The target is phosphopantetheine adenylyltransferase from Planctomycetota.

Target sequence: MSSANSSACYVGSFDPMTLGHLDIIRRAARIFGQVTVGIGINPDKNALFSPGERLELCRAAVSGFPNVEVRGFDGLAVEFVRSCGSRILLRGVRTLSDIEAEFSMTLTNRVLDDEIESVFLMSDERFAHISSSLIRQIAKMTRERVRDRLKDFVPEPIIGPLIRRIQELEAAG

Starting minibinder sequence: MSHEEVYEIMKEVIDEEGWELLSRTVEEDSITFKVTKKGSKLAIEYISPDIIVIRFIENADESAFKFIKRFIEKLRSR

Here is the predicted structure of the unmutated complex.
Amino acid sequence: MSSANSSACYVGSFDPMTLGHLDIIRRAARIFGQVTVGIGINPDKNALFSPGERLELCRAAVSGFPNVEVRGFDGLAVEFVRSCGSRILLRGVRTLSDIEAEFSMTLTNRVLDDEIESVFLMSDERFAHISSSLIRQIAKMTRERVRDRLKDFVPEPIIGPLIRRIQELEAAG
Amino acid sequence: MSHEEVYEIMKEVIDEEGWELLSRTVEEDSITFKVTKKGSKLAIEYISPDIIVIRFIENADESAFKFIKRFIEKLRSR
Repeated sequence: MSSANSSACYVGSFDPMTLGHLDIIRRAARIFGQVTVGIGINPDKNALFSPGERLELCRAAVSGFPNVEVRGFDGLAVEFVRSCGSRILLRGVRTLSDIEAEFSMTLTNRVLDDEIESVFLMSDERFAHISSSLIRQIAKMTRERVRDRLKDFVPEPIIGPLIRRIQELEAAG
Repeated sequence: MSHEEVYEIMKEVIDEEGWELLSRTVEEDSITFKVTKKGSKLAIEYISPDIIVIRFIENADESAFKFIKRFIEKLRSR
């Protein structure tokens, strides 16, 4: 089914956005006429970046895709999808083992709103190991090559801000 | 991989997992299959080895998960 006229939403906390997330967005941008990246802005005391910071960083990371926009939202992902005028919620799958977890989430979302379709996109397996906790641990390393290491994990615009934020947290701590 | 090669793989998975092909649609840049088994219905659109769109049309159960996993395994093993 051609999706050239369809819009789709890809939601997450993006704290921060990783190369895994960007890979899914890039693939979605080739399939759908419009992609809206939704950043959940509900209060979270453990968040690394504020909602405004996450919006700014995500917009910088996706600026090369003319059919991708970024919006903040509160509430349920299915409600956000409808507010964008879409019926498609994108889910990224990094590995074959992730399919079971994504499948469970799909069942939950169908209970909440059965008119929203979940669409799964497979990411490059090179990004299977990337997680927020791993990225935070790498950024905490006091080594001359931390910036070079992070290039394999997060989009370039996020690297500087990530290192600074982690250093601020360590100093306050 | 050509659309015909993907179709051969899809037919193998359909037979192995006991599913039924409802439709096959070939477009310039993709091939889409609608498949069903016991009330589960999926649409699977192959664009490239790295871009596979999976849509759950009706009821999602363990057999649907197994079908999807098997199809992806075969695609990646060639």

All structures and binding outcomes described here are computed predictions, not measurements.

If we introduce E45I, A60S and I68E, should we expect the binder to improve?

Prediction: No, expect a decline. Neither version has a reliable position on the target, so contacts cannot explain the result. The starting design remains the parent sequence, the best so far, on which each trial builds.

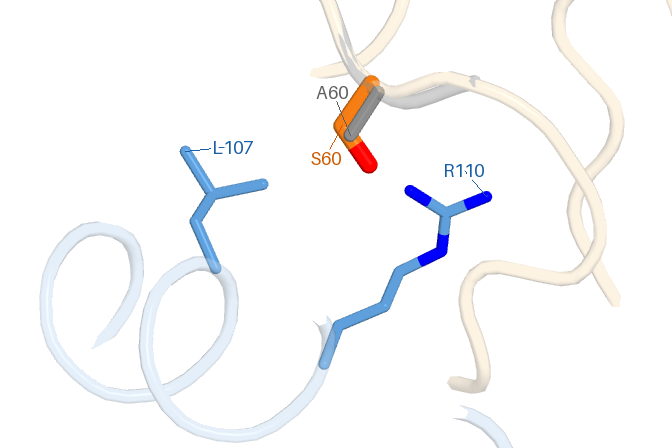
A60S near target Leu107 and Arg110, with the old binder overlaid on the new pose, the old side chain gray, the new orange and target residues blue. Throughout, dashed lines are the polar contacts of just the one model drawn; some don't hold up in repeat predictions, and the text doesn't count them.

In what direction, if any, would E45K, F56L and A60I move predicted binding?

Prediction: Upward, and all three enter the parent sequence. The binder now takes a definite position, with its strand residue Leu56 against target Phe120. Its Lys45 grazes target Met1, and its loop residue Ile60 brushes target Phe103 and Leu107. Hydrophobic contact may help, but no swap can be credited alone.

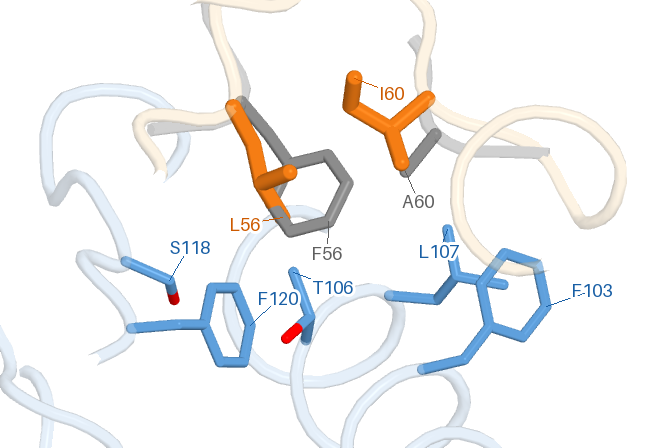
F56L and A60I with target Phe103, Leu107 and Phe120.

Relative to the parent sequence, would R55F, I57K and F65Y be expected to raise or lower binding?

Prediction: Lower it, most likely. In the parent, binder Arg55 lightly touches target Glu117 and its neighbors, binder Ile57 grazes target Arg110, and binder Phe65 rests on target Ile99 and Phe103. The variant cannot be placed reliably, leaving the cause open.

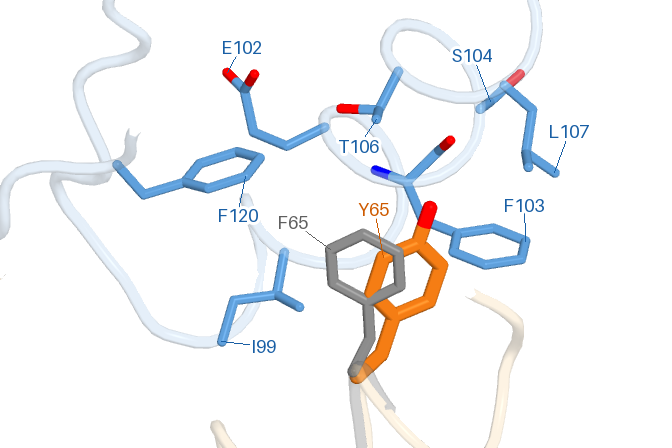
F65Y overlaid on the earlier pose, near target Ile99 and Phe103.

Should we expect D50E, F65P and I72T to improve the binder?

Prediction: No, expect a decline. Binder Asp50 has a backbone hydrogen bond to target Arg27 in the parent, while binder Ile72 lies against target Leu96 and Met122. The variant's placement is uncertain. Proline may disrupt the binder's second helix, and threonine offers less hydrophobic surface.

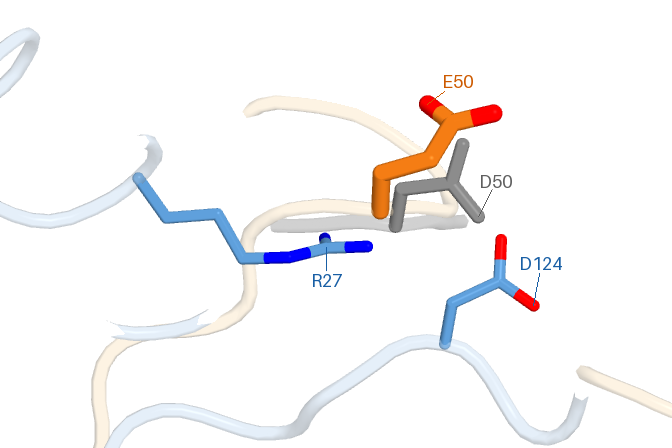
D50E with target Arg27 and Asp124.

Which way, if at all, would S48L move predicted binding?

Prediction: Upward, and the swap is kept. In a binder loop, Ser48 has no lasting target contact, and leucine only brushes target Arg30. The benefit may be indirect, since binder Ile47 now packs against target Ile31 and binder Val53 against target Leu121.

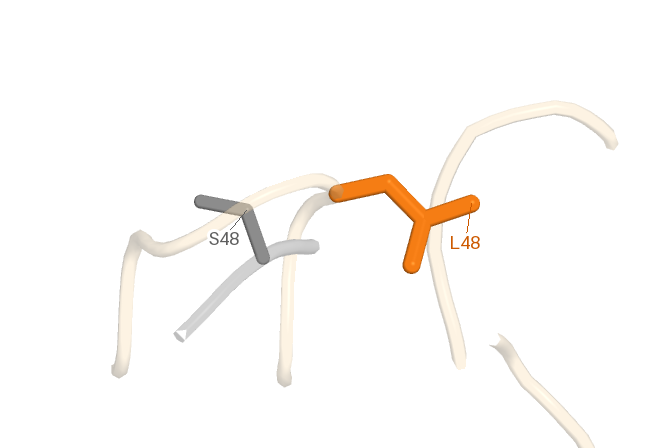
S48L, with no target residue close enough to draw.

Would K45R, V53K and R55L be expected to raise or lower binding?

Prediction: Lower it, by a wide margin. The parent sets its Lys45 on target Met1 and its Val53 on target Leu121, and its Arg55 forms a salt bridge with target Glu117. The variant has no dependable placement. Putting a charge on a hydrophobic contact and removing the salt bridge are both plausible causes.

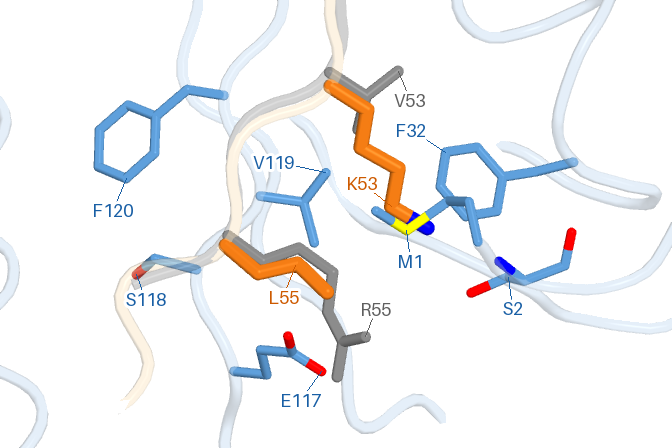
V53K and R55L overlaid on the earlier pose, near target Glu117 and Val119.

If we introduce D50Q and L56D, should we expect an improvement?

Prediction: No, expect a decline. Binder Gln50 replaces a salt bridge to target Arg27 with a hydrogen bond and pairs with the backbone of target Met122. Binder Asp56 loses leucine's packing against target Phe103, Thr106 and Phe120, a largely nonpolar patch that probably disfavors charge. The binder shifts, and its Ile51 takes over the contacts with target Ile31 and Leu121.

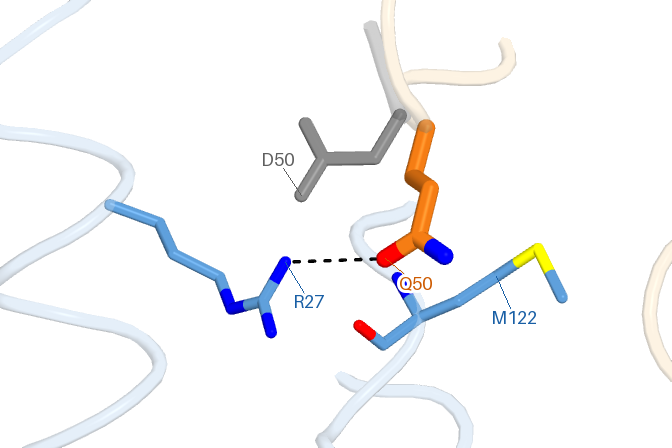
D50Q with target Arg27 and Met122, the old binder overlaid on the new pose.

In what direction, if any, would I47V move predicted binding?

Prediction: Upward, so Val47 joins the parent sequence. Both side chains reach target Ile31 from the binder's third strand. The smaller valine may let its neighbors settle, as target Arg30 gains a backbone hydrogen bond from binder Leu48 and a salt bridge with binder Asp50.

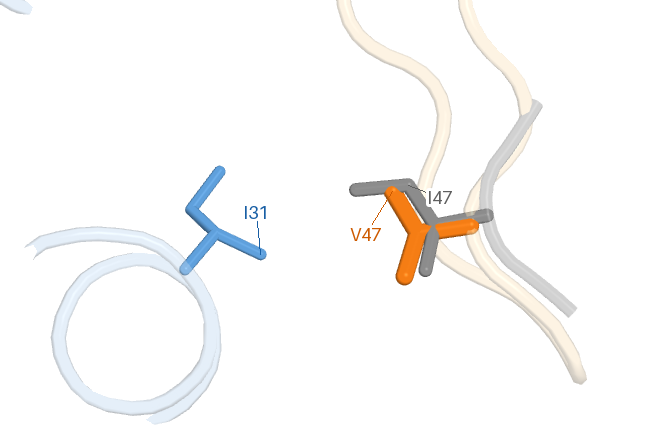
I47V beside target Ile31.

Would I68V and K69W be expected to raise or lower binding?

Prediction: Raise it, most likely, and both carry forward. Binder position 68 stays on target Phe103. Where binder Lys69 meets only target Leu96, tryptophan spreads across target Arg94, Thr95, Leu96 and Ile99. Its broad ring may outweigh the contacts that binder Ile72 and Glu73 lose with that leucine. Binder Ile54 also gains packing against target Met122.

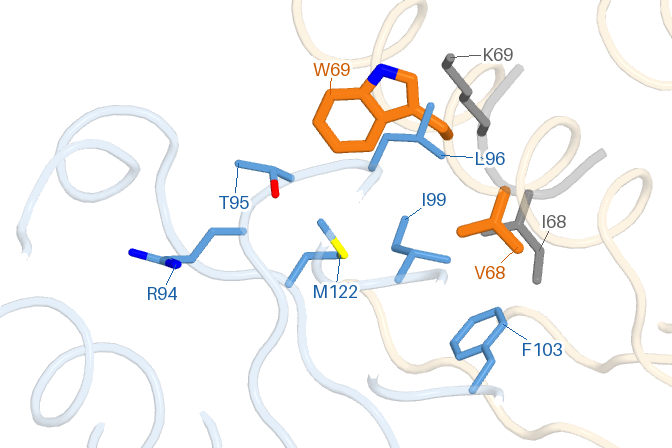
K69W and I68V with target Arg94, Thr95, Leu96, Ile99 and Phe103.

Should we expect L56F to improve the binder?

Prediction: No, expect no meaningful change, and the parent keeps Leu56. Phenylalanine still meets target Phe103 and Phe120, trading target Thr106 for Ile99. Binder Val68 and Trp69 each lose some packing, so the larger ring may merely redistribute contact.

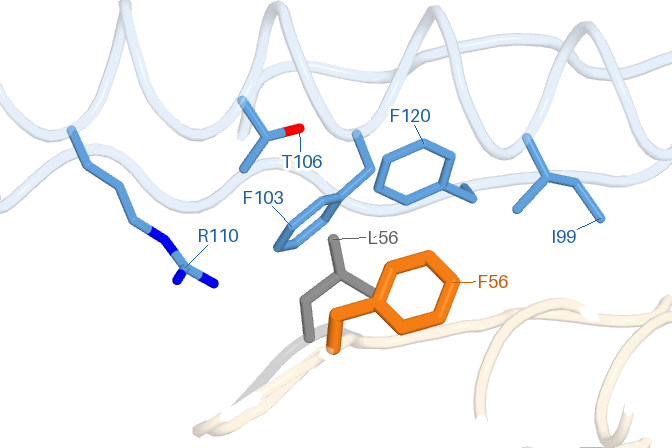
L56F among target Ile99, Phe103, Thr106 and Phe120.

Which way, if at all, would I52N, V53E and I54M move predicted binding?

Prediction: Sharply downward. The parent's fourth strand pairs with a target strand, its Ile52 and Ile54 making backbone hydrogen bonds with target Met122 and Phe120, and its Val53 covering target Leu121. The variant has no clear docking position. Polar side chains at 52 and 53 probably suit this hydrophobic stretch poorly, though the trial isolates neither.

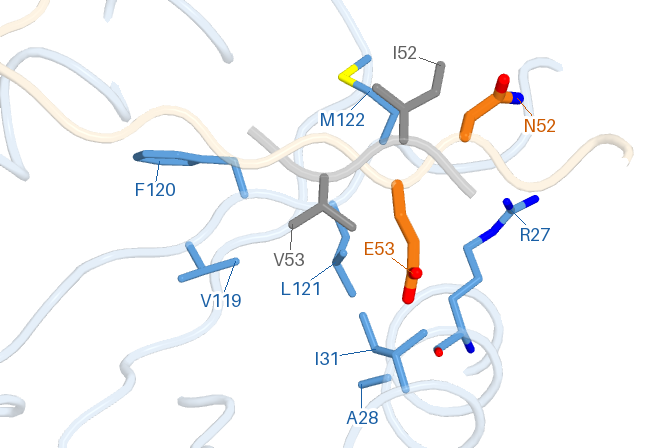
I52N and V53E overlaid on the earlier pose, near target Phe120, Leu121 and Met122.

Relative to the parent sequence, would R76I be expected to raise or lower binding?

Prediction: Lower it, substantially. Binder Arg76 hydrogen-bonds to the backbone of target Ser123 and lies against target Glu125. Isoleucine meets target Met122 instead, while binder Ile60 and Phe65 lose some packing. This target loop appears to favor a long hydrogen-bond donor.

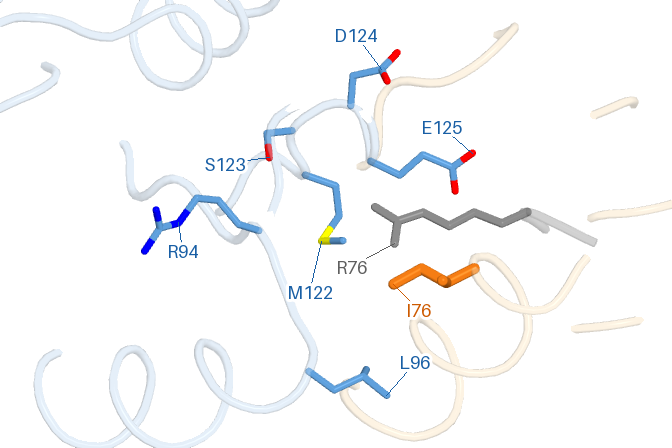
R76I with target Met122, Ser123 and Glu125.

If we introduce L56M and W69F, should we expect the binder to improve?

Prediction: No, expect a decline. Binder Met56 preserves leucine's contacts, whereas binder Phe69 keeps target Leu96 and Ile99 but no longer reaches target Arg94 and Thr95. The smaller ring is the likelier cause, although methionine's flexibility could contribute.

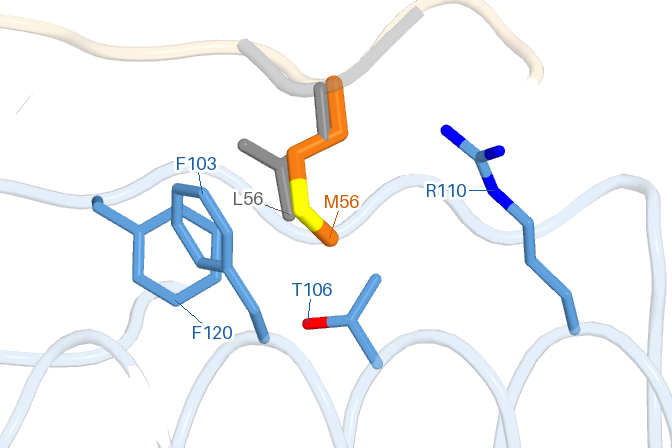
L56M among target Phe103, Thr106, Arg110 and Phe120.

In what direction, if any, would V47M, D50E and I72V move predicted binding?

Prediction: Steeply downward. Binder Met47 packs more fully against target Ile31, and binder Val72 still meets target Met122. Binder Glu50 keeps the negative charge but loses the salt bridge to target Arg30. Aspartate's shorter reach may matter, as may the added bulk at 47.

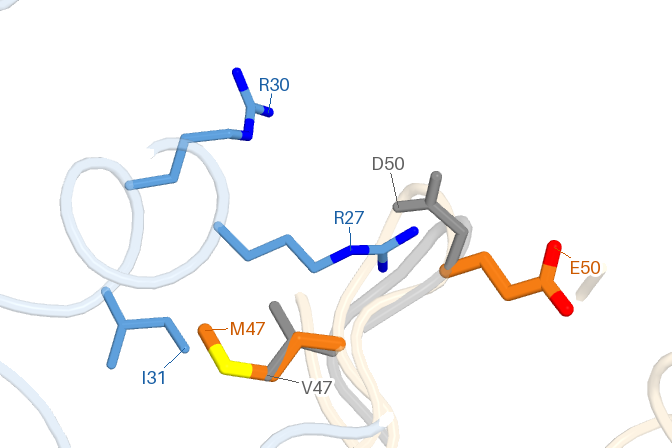
D50E and V47M with target Arg27, Arg30 and Ile31.

Would I57K, F65Y and L75V be expected to raise or lower binding?

Prediction: Raise it, most likely, and all three are kept. Binder Lys57 trades a glancing contact with target Arg110 for a salt bridge to target Glu117, a plausible gain. Binder Tyr65 retains target Ile99, Glu100 and Phe103, while position 75 still lacks steady contact. Binder Arg76 adds a hydrogen bond to target Arg94's backbone. The earlier decline with I57K and F65Y may therefore reflect the accompanying R55F, though the parent sequence differs.

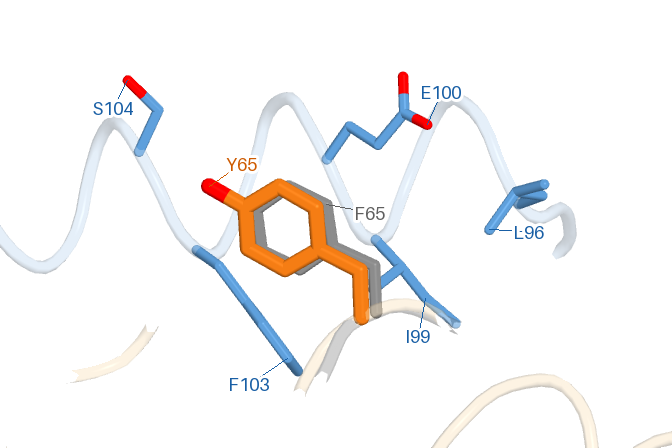
F65Y with target Ile99, Glu100 and Phe103.

Should we expect V68I to improve the binder?

Prediction: No, expect about the same binding, so Val68 stays in the parent. Either side chain rests on target Phe103. This reversal suggests that tryptophan supplies most of the earlier gain from I68V with K69W.

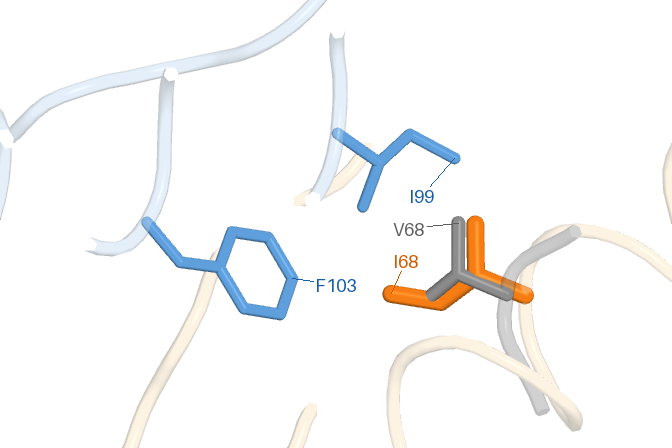
V68I beside target Ile99 and Phe103.

Which way, if at all, would P49F move predicted binding?

Prediction: Far downward. Binder Pro49 only grazes target Arg30, and phenylalanine adds just a light touch on target Arg27. However, binder Val47 loses its packing on target Ile31, binder Asp50 its bridge to target Arg30, and binder Arg76 its bond to target Arg94. Proline's rigidity may hold the loop in a shape that supports these contacts.

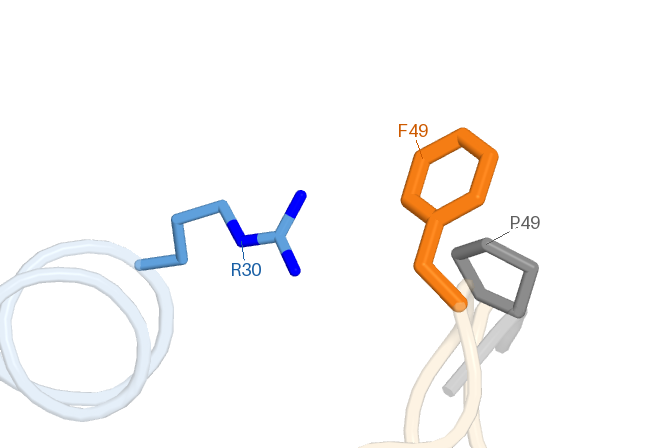
P49F near target Arg30.

Would I52V and A64V be expected to raise or lower binding?

Prediction: Raise it, most likely, and both are kept. Binder Val52 preserves the backbone pairing and packing with target Met122. Binder Val64 reaches target Phe103, where alanine makes no steady contact. Binder Ile60 also settles on target Leu107, and binder Val75 on target Met122. Fuller hydrophobic coverage may explain the pair's gain.

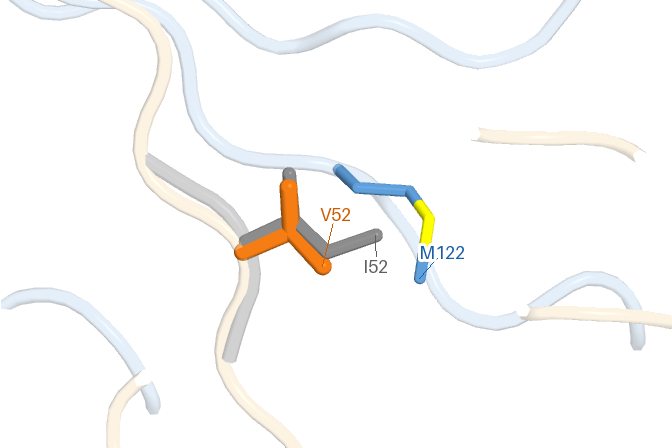
I52V beside target Met122.

The best design overall, predicted to bind far better than the start, is: MSHEEVYEIMKEVIDEEGWELLSRTVEEDSITFKVTKKGSKLAIKYVLPDIVVIRLKENIDESVYKFVWRFIEKVRSR

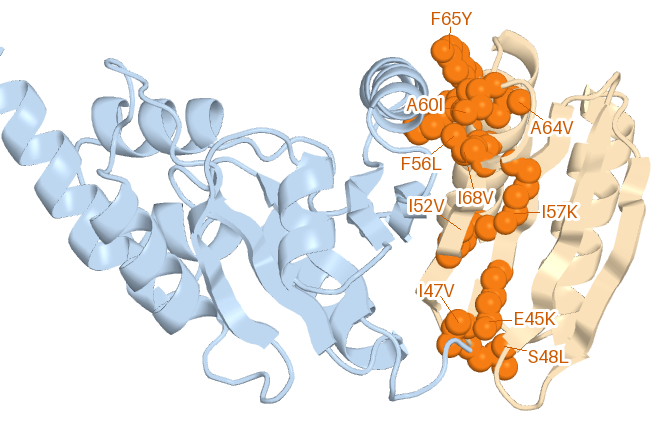
The final complex, with the target pale blue, the binder pale orange and side chains that differ from the start as orange spheres.

What does this target want from a binder?

The predictions favor a binder strand that pairs with target Phe120 and Met122 and carries hydrophobic side chains from 51 to 54, with leucine or phenylalanine at 56. Binder Arg55 and Lys57 supply positive charge for target Glu117. Near the strand's other end, a compact Val47, Leu48, a rigid Pro49 and a short, acidic Asp50 suit the target helix bearing Arg27, Arg30 and Ile31.

They also favor hydrophobic or aromatic side chains at binder 60, 64, 65 and 68 around target Phe103, and aliphatic ones at 72 and 75 against target Met122. A broad tryptophan at 69 covers target Leu96, and arginine at 76 reaches the target backbone.

The changes to avoid most clearly are replacing binder Pro49 with phenylalanine or Arg76 with isoleucine. Combined swaps also argue, less directly, against polar or charged side chains at 52, 53 and 56, proline within the second helix, and giving up binder Asp50, Arg55 or Trp69.